# Side-chain substitutions in a minibinder for a Leptospiraceae cell division protein

The target is a cell division protein from Leptospiraceae.

Target sequence: MTKKATVSHKPARNLTEYGAISTVLGKETSFSGILNFRKPLEISGQFQGEIESEGFLLISEGAKVKANIKAGTVIVGGEITGNVIATQRLEMLPSGKVNGNIKTAKLQIADGVVFEGNCEMILPNKD

Starting binder sequence: SEYNVYVEVDSNGNVWIYLINKDDPNEFLILRPLGVTPENFDLDDYLRNIGLDRTYTVHPLLQ

Folding the sequences together gives this model.
Amino acid sequence: MTKKATVSHKPARNLTEYGAISTVLGKETSFSGILNFRKPLEISGQFQGEIESEGFLLISEGAKVKANIKAGTVIVGGEITGNVIATQRLEMLPSGKVNGNIKTAKLQIADGVVFEGNCEMILPNKD
Amino acid sequence: SEYNVYVEVDSNGNVWIYLINKDDPNEFLILRPLGVTPENFDLDDYLRNIGLDRTYTVHPLLQ
């Protein structure tokens, strides 16, 4: 039986560290498909498919995401397998793991990050 | 919070789910779950299984 997960009993935190999180997909959730959103969203569980946004995405510690991701800002504390386009900023926290290619305008990598793949920087003007 | 929930079936038979906060149309999720058809889809069960909850915190340090 698939357990229901509720974000209310496992909020990532009302943290000043990462911004106001509007929606959390909790640790017991598993989603396969396409996700689009605008307000800040946190994934704490398992996700497979595609994530498309212009907004803020937090992949918290413990999350396992097998997806191609496009968002404005992506903060990685969990595991991502797939390609990540963070048009404004990609930040990898010490617990973060990424296997795939990344493309971003700003890249912040903490000590302890595991990254395997290629990194491409987005330039504001290319002729 | 109260959400307007919309379900759409595209021309390929895919089920699309739109959850839009009644008081803030910028707070939304758009989902297209894999393996879901109009015939096998139960909206109430699905929404319960993805565990949506509201956590609203304003971060002064979005960098």

All structures and effects on binding described here are computed predictions, not measurements.

## The binder's loops, helix and fourth strand

The first candidate carries the loop substitution N26→E. Its predicted binding resembles that of the starting design, which serves as the reference until a candidate improves on it. Neither can be placed reliably on the target, so no contacts explain the result.

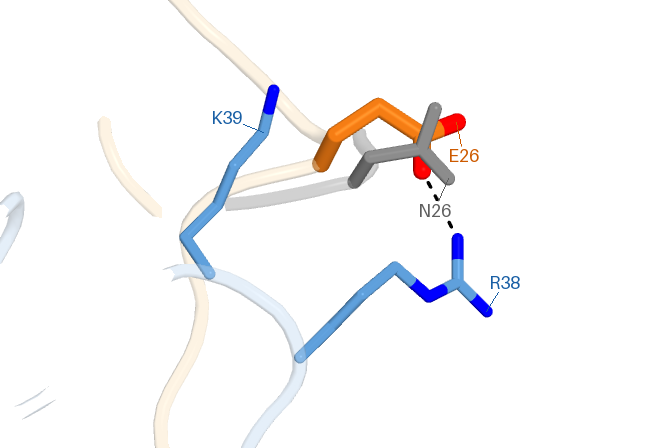
N26→E near target R38 and K39, with the old side chain gray, the new one orange and target residues blue. Dashes in these pictures mark polar contacts in a single prediction; the discussion ignores those that don't recur across predictions.

Pairing I50→P in the helix with H59→D in the fourth strand gives a candidate that underperforms the reference in modelled binding. Proline can disrupt a helix, but the placement remains uncertain and neither substitution can be blamed alone.

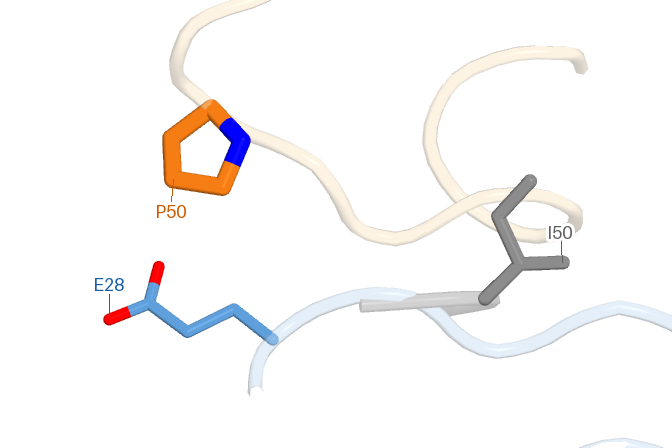
I50→P, shown with target E28.

For T55→F in a loop together with T57→L in the fourth strand, the predicted binding verdict is neutral. Exchanging these threonines for larger hydrophobic residues leaves the binder without a settled position.

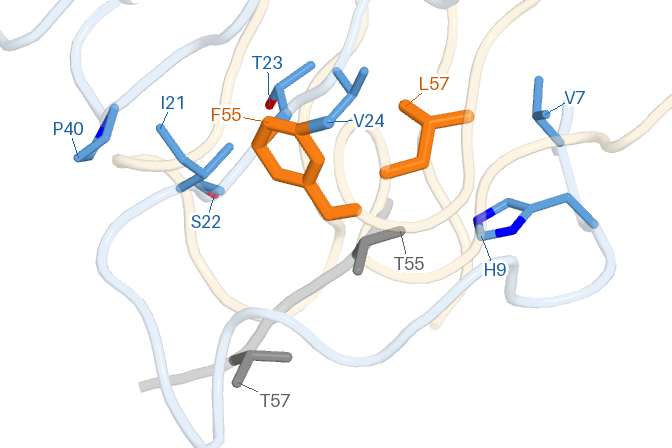
T55→F and T57→L, with target residues including I21, S22, T23 and V24.

The computed binding call for the loop substitutions D53→F and L62→M is essentially no change. Trading a charge for an aromatic ring and a branched side chain for a flexible one yields no dependable interface.

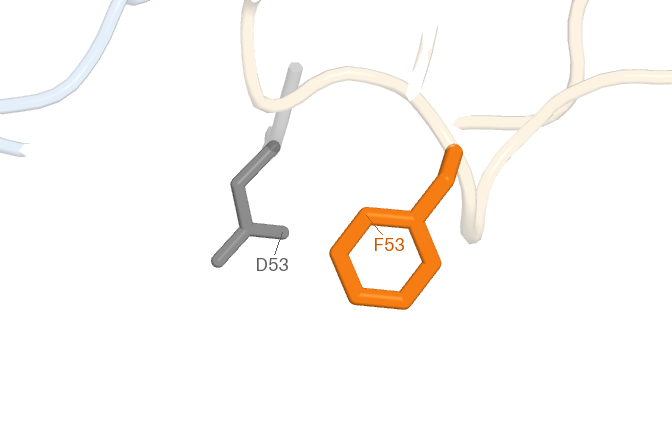
D53→F, with no target residue near enough to draw.

With T57→V alone, the binder is expected to bind much like the reference. Valine keeps threonine's strand-friendly branching and replaces its hydroxyl with a methyl group, but the placement is still unresolved.

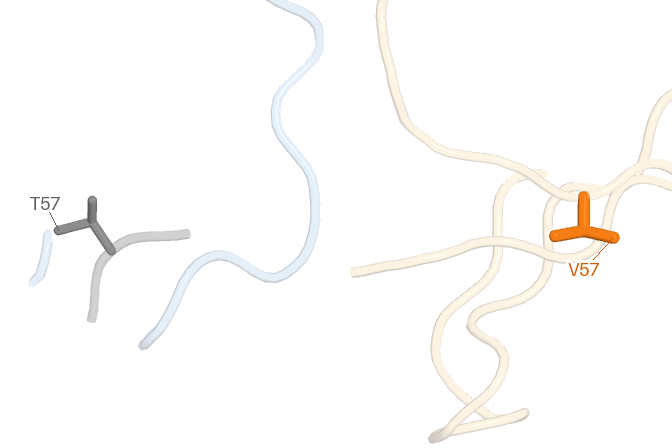
T57→V, with no target residue within drawing range.

## Around target R38 and F31

The next candidate, N26→D in the starting design, is predicted to help binding and becomes the reference. The binder now takes a defined position, with D26 lying against target R38 and K39 and forming a salt bridge to the arginine. An acid suits this basic loop, yet glutamate brings no such gain, so charge alone is unlikely to be the explanation.

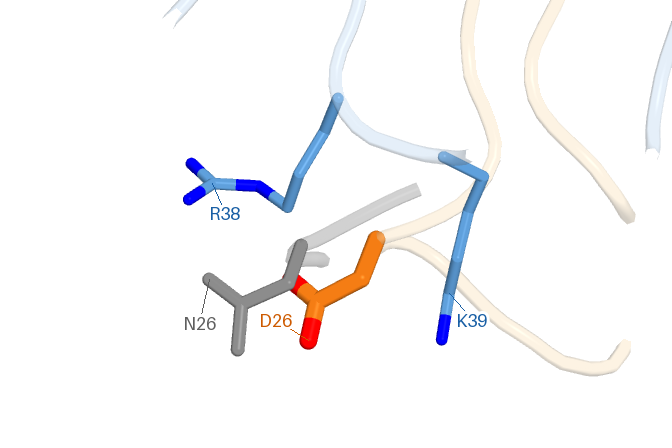
N26→D beside target R38 and K39.

With Y46→I in the helix, predicted binding far surpasses that of the reference, and the substitution is kept. Tyrosine rests against target F31, whereas isoleucine only grazes it. Elsewhere, binder Y3 gains a hydrogen bond to target T23, and binder R54 gains one to the backbone of target S22. Removing the bulky ring may let the whole binder seat more favorably.

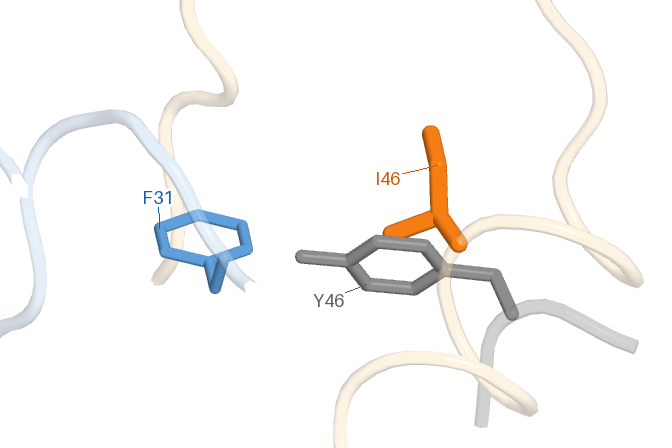
Y46→I beside target F31.

The F28→Y candidate, altered in the third strand, parallels the reference in modelled binding and is set aside. Either ring lies against target F37 and R38, suggesting that the added hydroxyl is merely tolerated. Binder D53 gains hydrogen bonding to the backbone of target V24, without evident benefit.

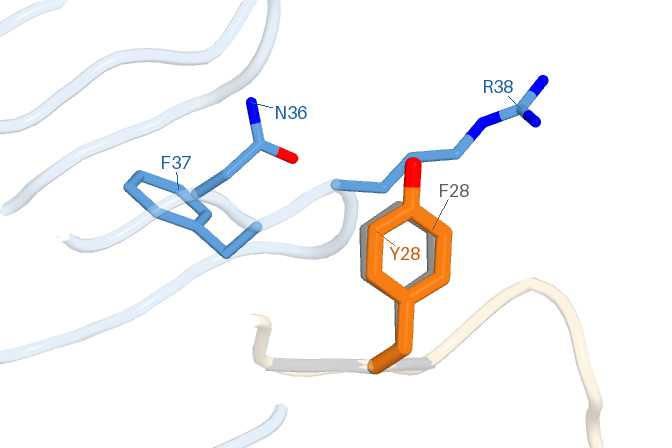
F28→Y with target N36, F37 and R38.

For the loop substitution D26→W, the predicted binding verdict is neutral, so aspartate stays. Tryptophan gives up the salt bridge but leans against target R38. Aromatic rings pair well with arginine, and this contact may compensate for the lost charge pairing.

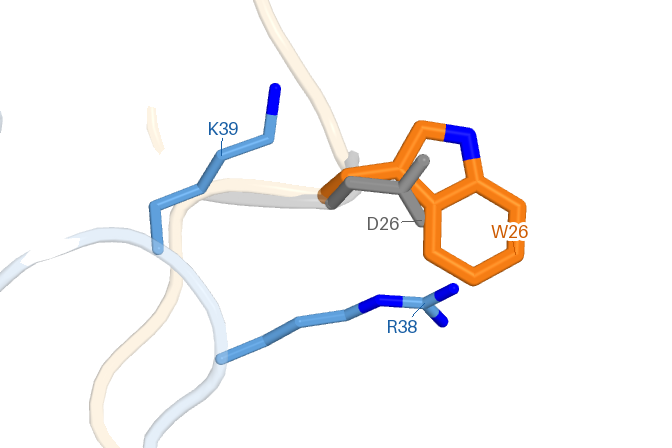
D26→W beside target R38 and K39.

## The helix and target T29 to F31

The computed binding call for I50→N in the helix is a loss. Asparagine retains the backbone hydrogen bond to target T29 and contacts both that residue and target F31, but the binder shifts. Binder I30 gains contact with target N36, while hydrogen bonds from binder E27 to target T23 and from binder R54 to target S22 disappear. A polar amide probably suits the neighboring aromatic ring less well than isoleucine does.

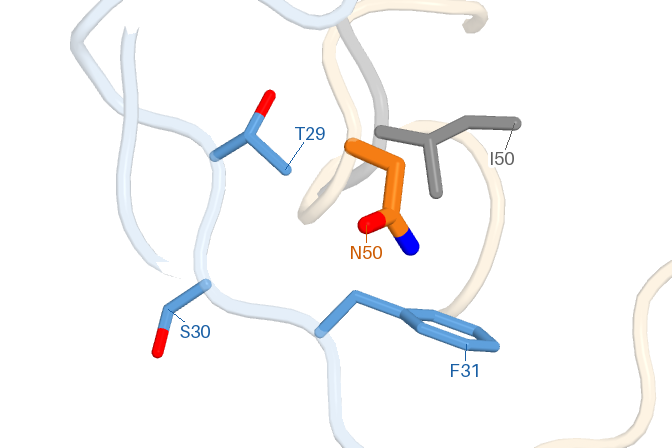
I50→N with target T29, S30 and F31.

All told, the I46→V candidate is expected to bind about as strongly as the reference, which stands. Both side chains only brush target F31, and a new contact between binder I50 and target L25 brings no clear gain. The result fits the idea that this helix position benefits from being smaller than tyrosine.

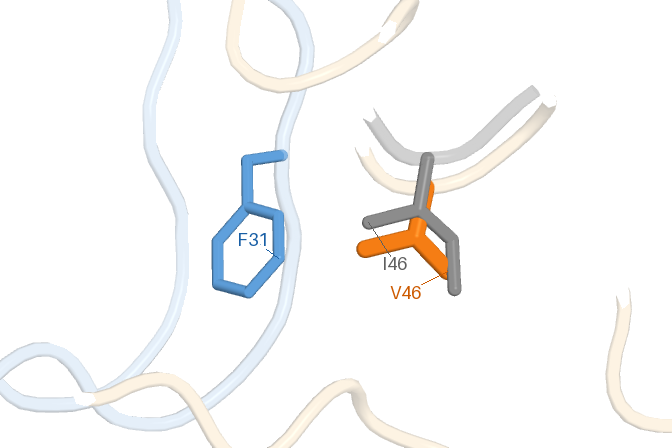
I46→V beside target F31.

Lengthening a helix side chain through N49→Q helps modelled binding and sets a new reference. Both amides make the same backbone-to-backbone hydrogen bond with target S30. Binder I50 gains contact with target L25, and binder E27 loses a hydrogen bond to target S22. Since that new contact also accompanies the neutral I46→V, the contacts do not readily explain the gain.

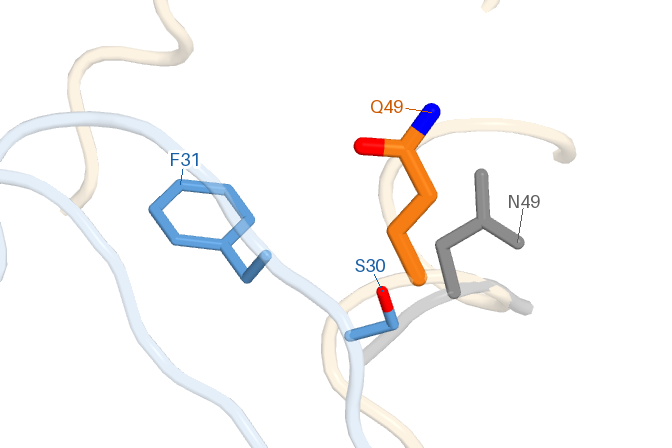
N49→Q with target S30 and F31.

Predicted binding by the I50→K candidate trails far behind that of the reference. Isoleucine nestles against target L25 and F31 while its backbone hydrogen-bonds to target T29; with lysine, the binder can no longer be placed reliably. Burying a charge in this hydrophobic patch is probably costly, consistent with the milder loss for uncharged asparagine.

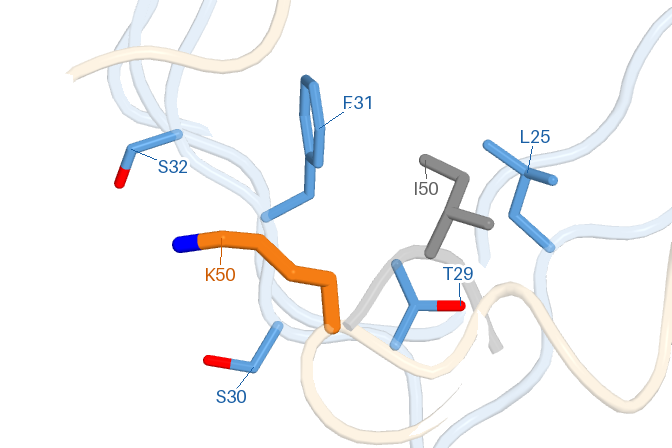
I50→K with target residues including L25, T29 and F31.

## The third strand and the binder's loops

For the loop substitutions L34→N and T55→V, the computed binding verdict is favorable, and both are carried forward. Like leucine, binder N34 touches target S32 and pairs with its backbone, but it adds a further hydrogen bond to that serine and contact with target G33. Binder position 55 has no lasting target contact before or after, and binder E27 loses its hydrogen bond to target T23. An amide suits a serine neighbor, but the two substitutions' contributions cannot be separated.

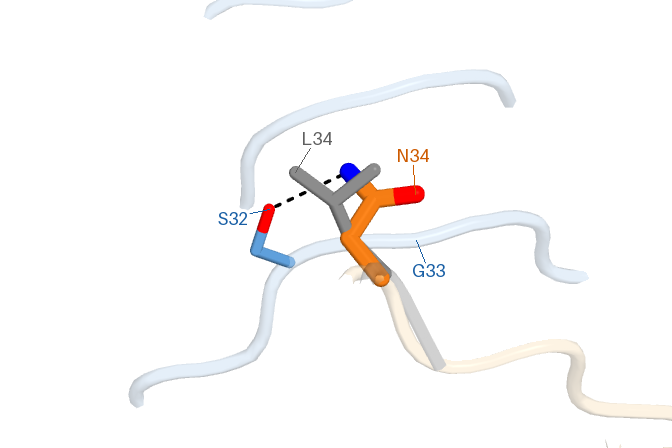
L34→N with target S32 and G33.

The predicted binding call for L52→F, in the loop after the helix, is a gain, making this the reference. Leucine contacts target L25, whereas phenylalanine has no persistent target partner, and binder I50 also loses touch with target L25. These contacts do not account for the improvement, though the ring might help shape the binder's own loop.

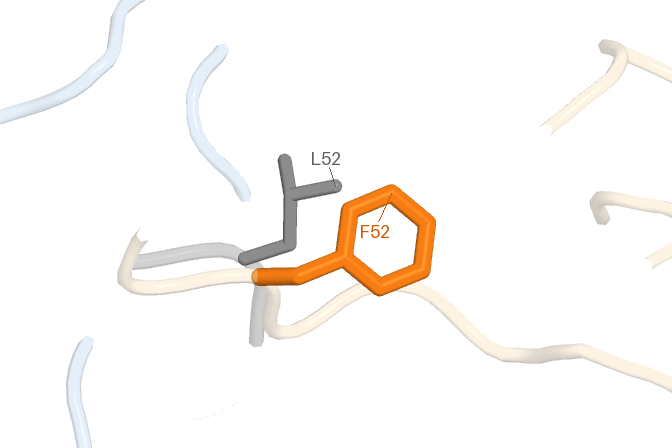
L52→F, with no target residue close enough to show.

The I30→L candidate, altered in the third strand, is expected to bind much as the reference does and is not retained. Both isomers lie against target N36 and hydrogen-bond with it backbone to backbone. That pairing appears indifferent to where the side chain branches.

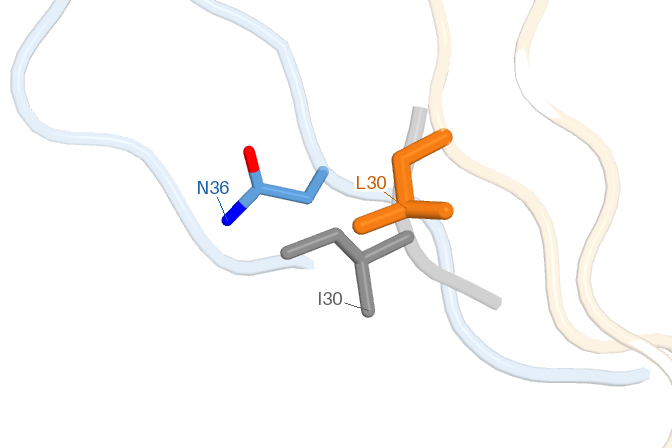
I30→L beside target N36.

The neighboring substitution L29→H is predicted to hurt binding severely. Leucine fits against target T23 and L35. Histidine stays against the threonine and adds a hydrogen bond to it, but loses target L35. The polar bond apparently cannot repay the lost hydrophobic contact.

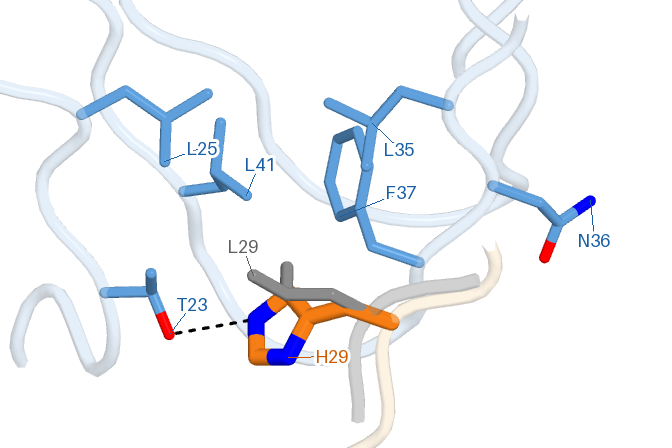
L29→H with target residues including T23, L25 and L35.

With the loop substitution R54→N, modelled binding resembles that of the reference, so arginine remains. It only skims target A5 and S22, and the shorter asparagine makes no sustained contact, suggesting that there is little to lose here.

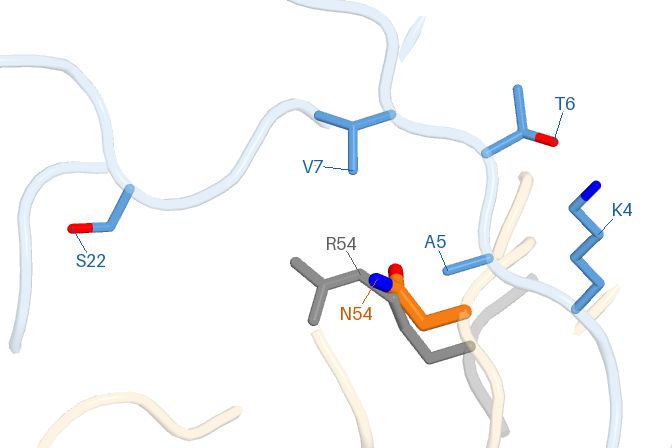
R54→N with target residues including A5 and S22.

## The interface as a whole

The best design in the series carries N26→D, L34→N, Y46→I, N49→Q, L52→F and T55→V. Its predicted binding is far better than that of the start, and its interface is modelled with confidence.

Final binder sequence: SEYNVYVEVDSNGNVWIYLINKDDPDEFLILRPNGVTPENFDLDDILRQIGFDRVYTVHPLLQ

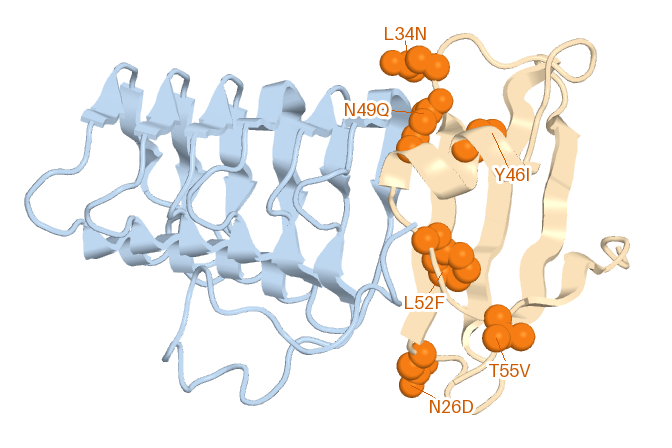
The final complex, with the target pale blue, the binder pale orange and side chains that differ from the start as orange spheres.

The predictions favor a binder that pairs with the target's backbone. Binder I30, R32 and N34 hydrogen-bond to target N36, I34 and S32 respectively, while the backbones of binder Q49 and I50 engage target S30 and T29. Hydrophobic side chains support this arrangement: binder L29 and L31 meet target L35, and binder L31, P33 and I50 gather around target F31. At the basic loop, binder D24 and D26 form salt bridges with target K39 and R38 respectively, and binder F28 lies against target F37 and R38.

On the binder, the models favor aliphatic residues at 29 and 50, and a compact branched residue in place of tyrosine at 46. They accept aspartate or tryptophan at 26, phenylalanine or tyrosine at 28, and isoleucine or leucine at 30. Q49 and F52 are preferred for unclear reasons, and N34 and V55 are supported only as a pair. The clearest thing to avoid is a polar or charged side chain at binder position 29 or 50, even one that offers a new hydrogen bond.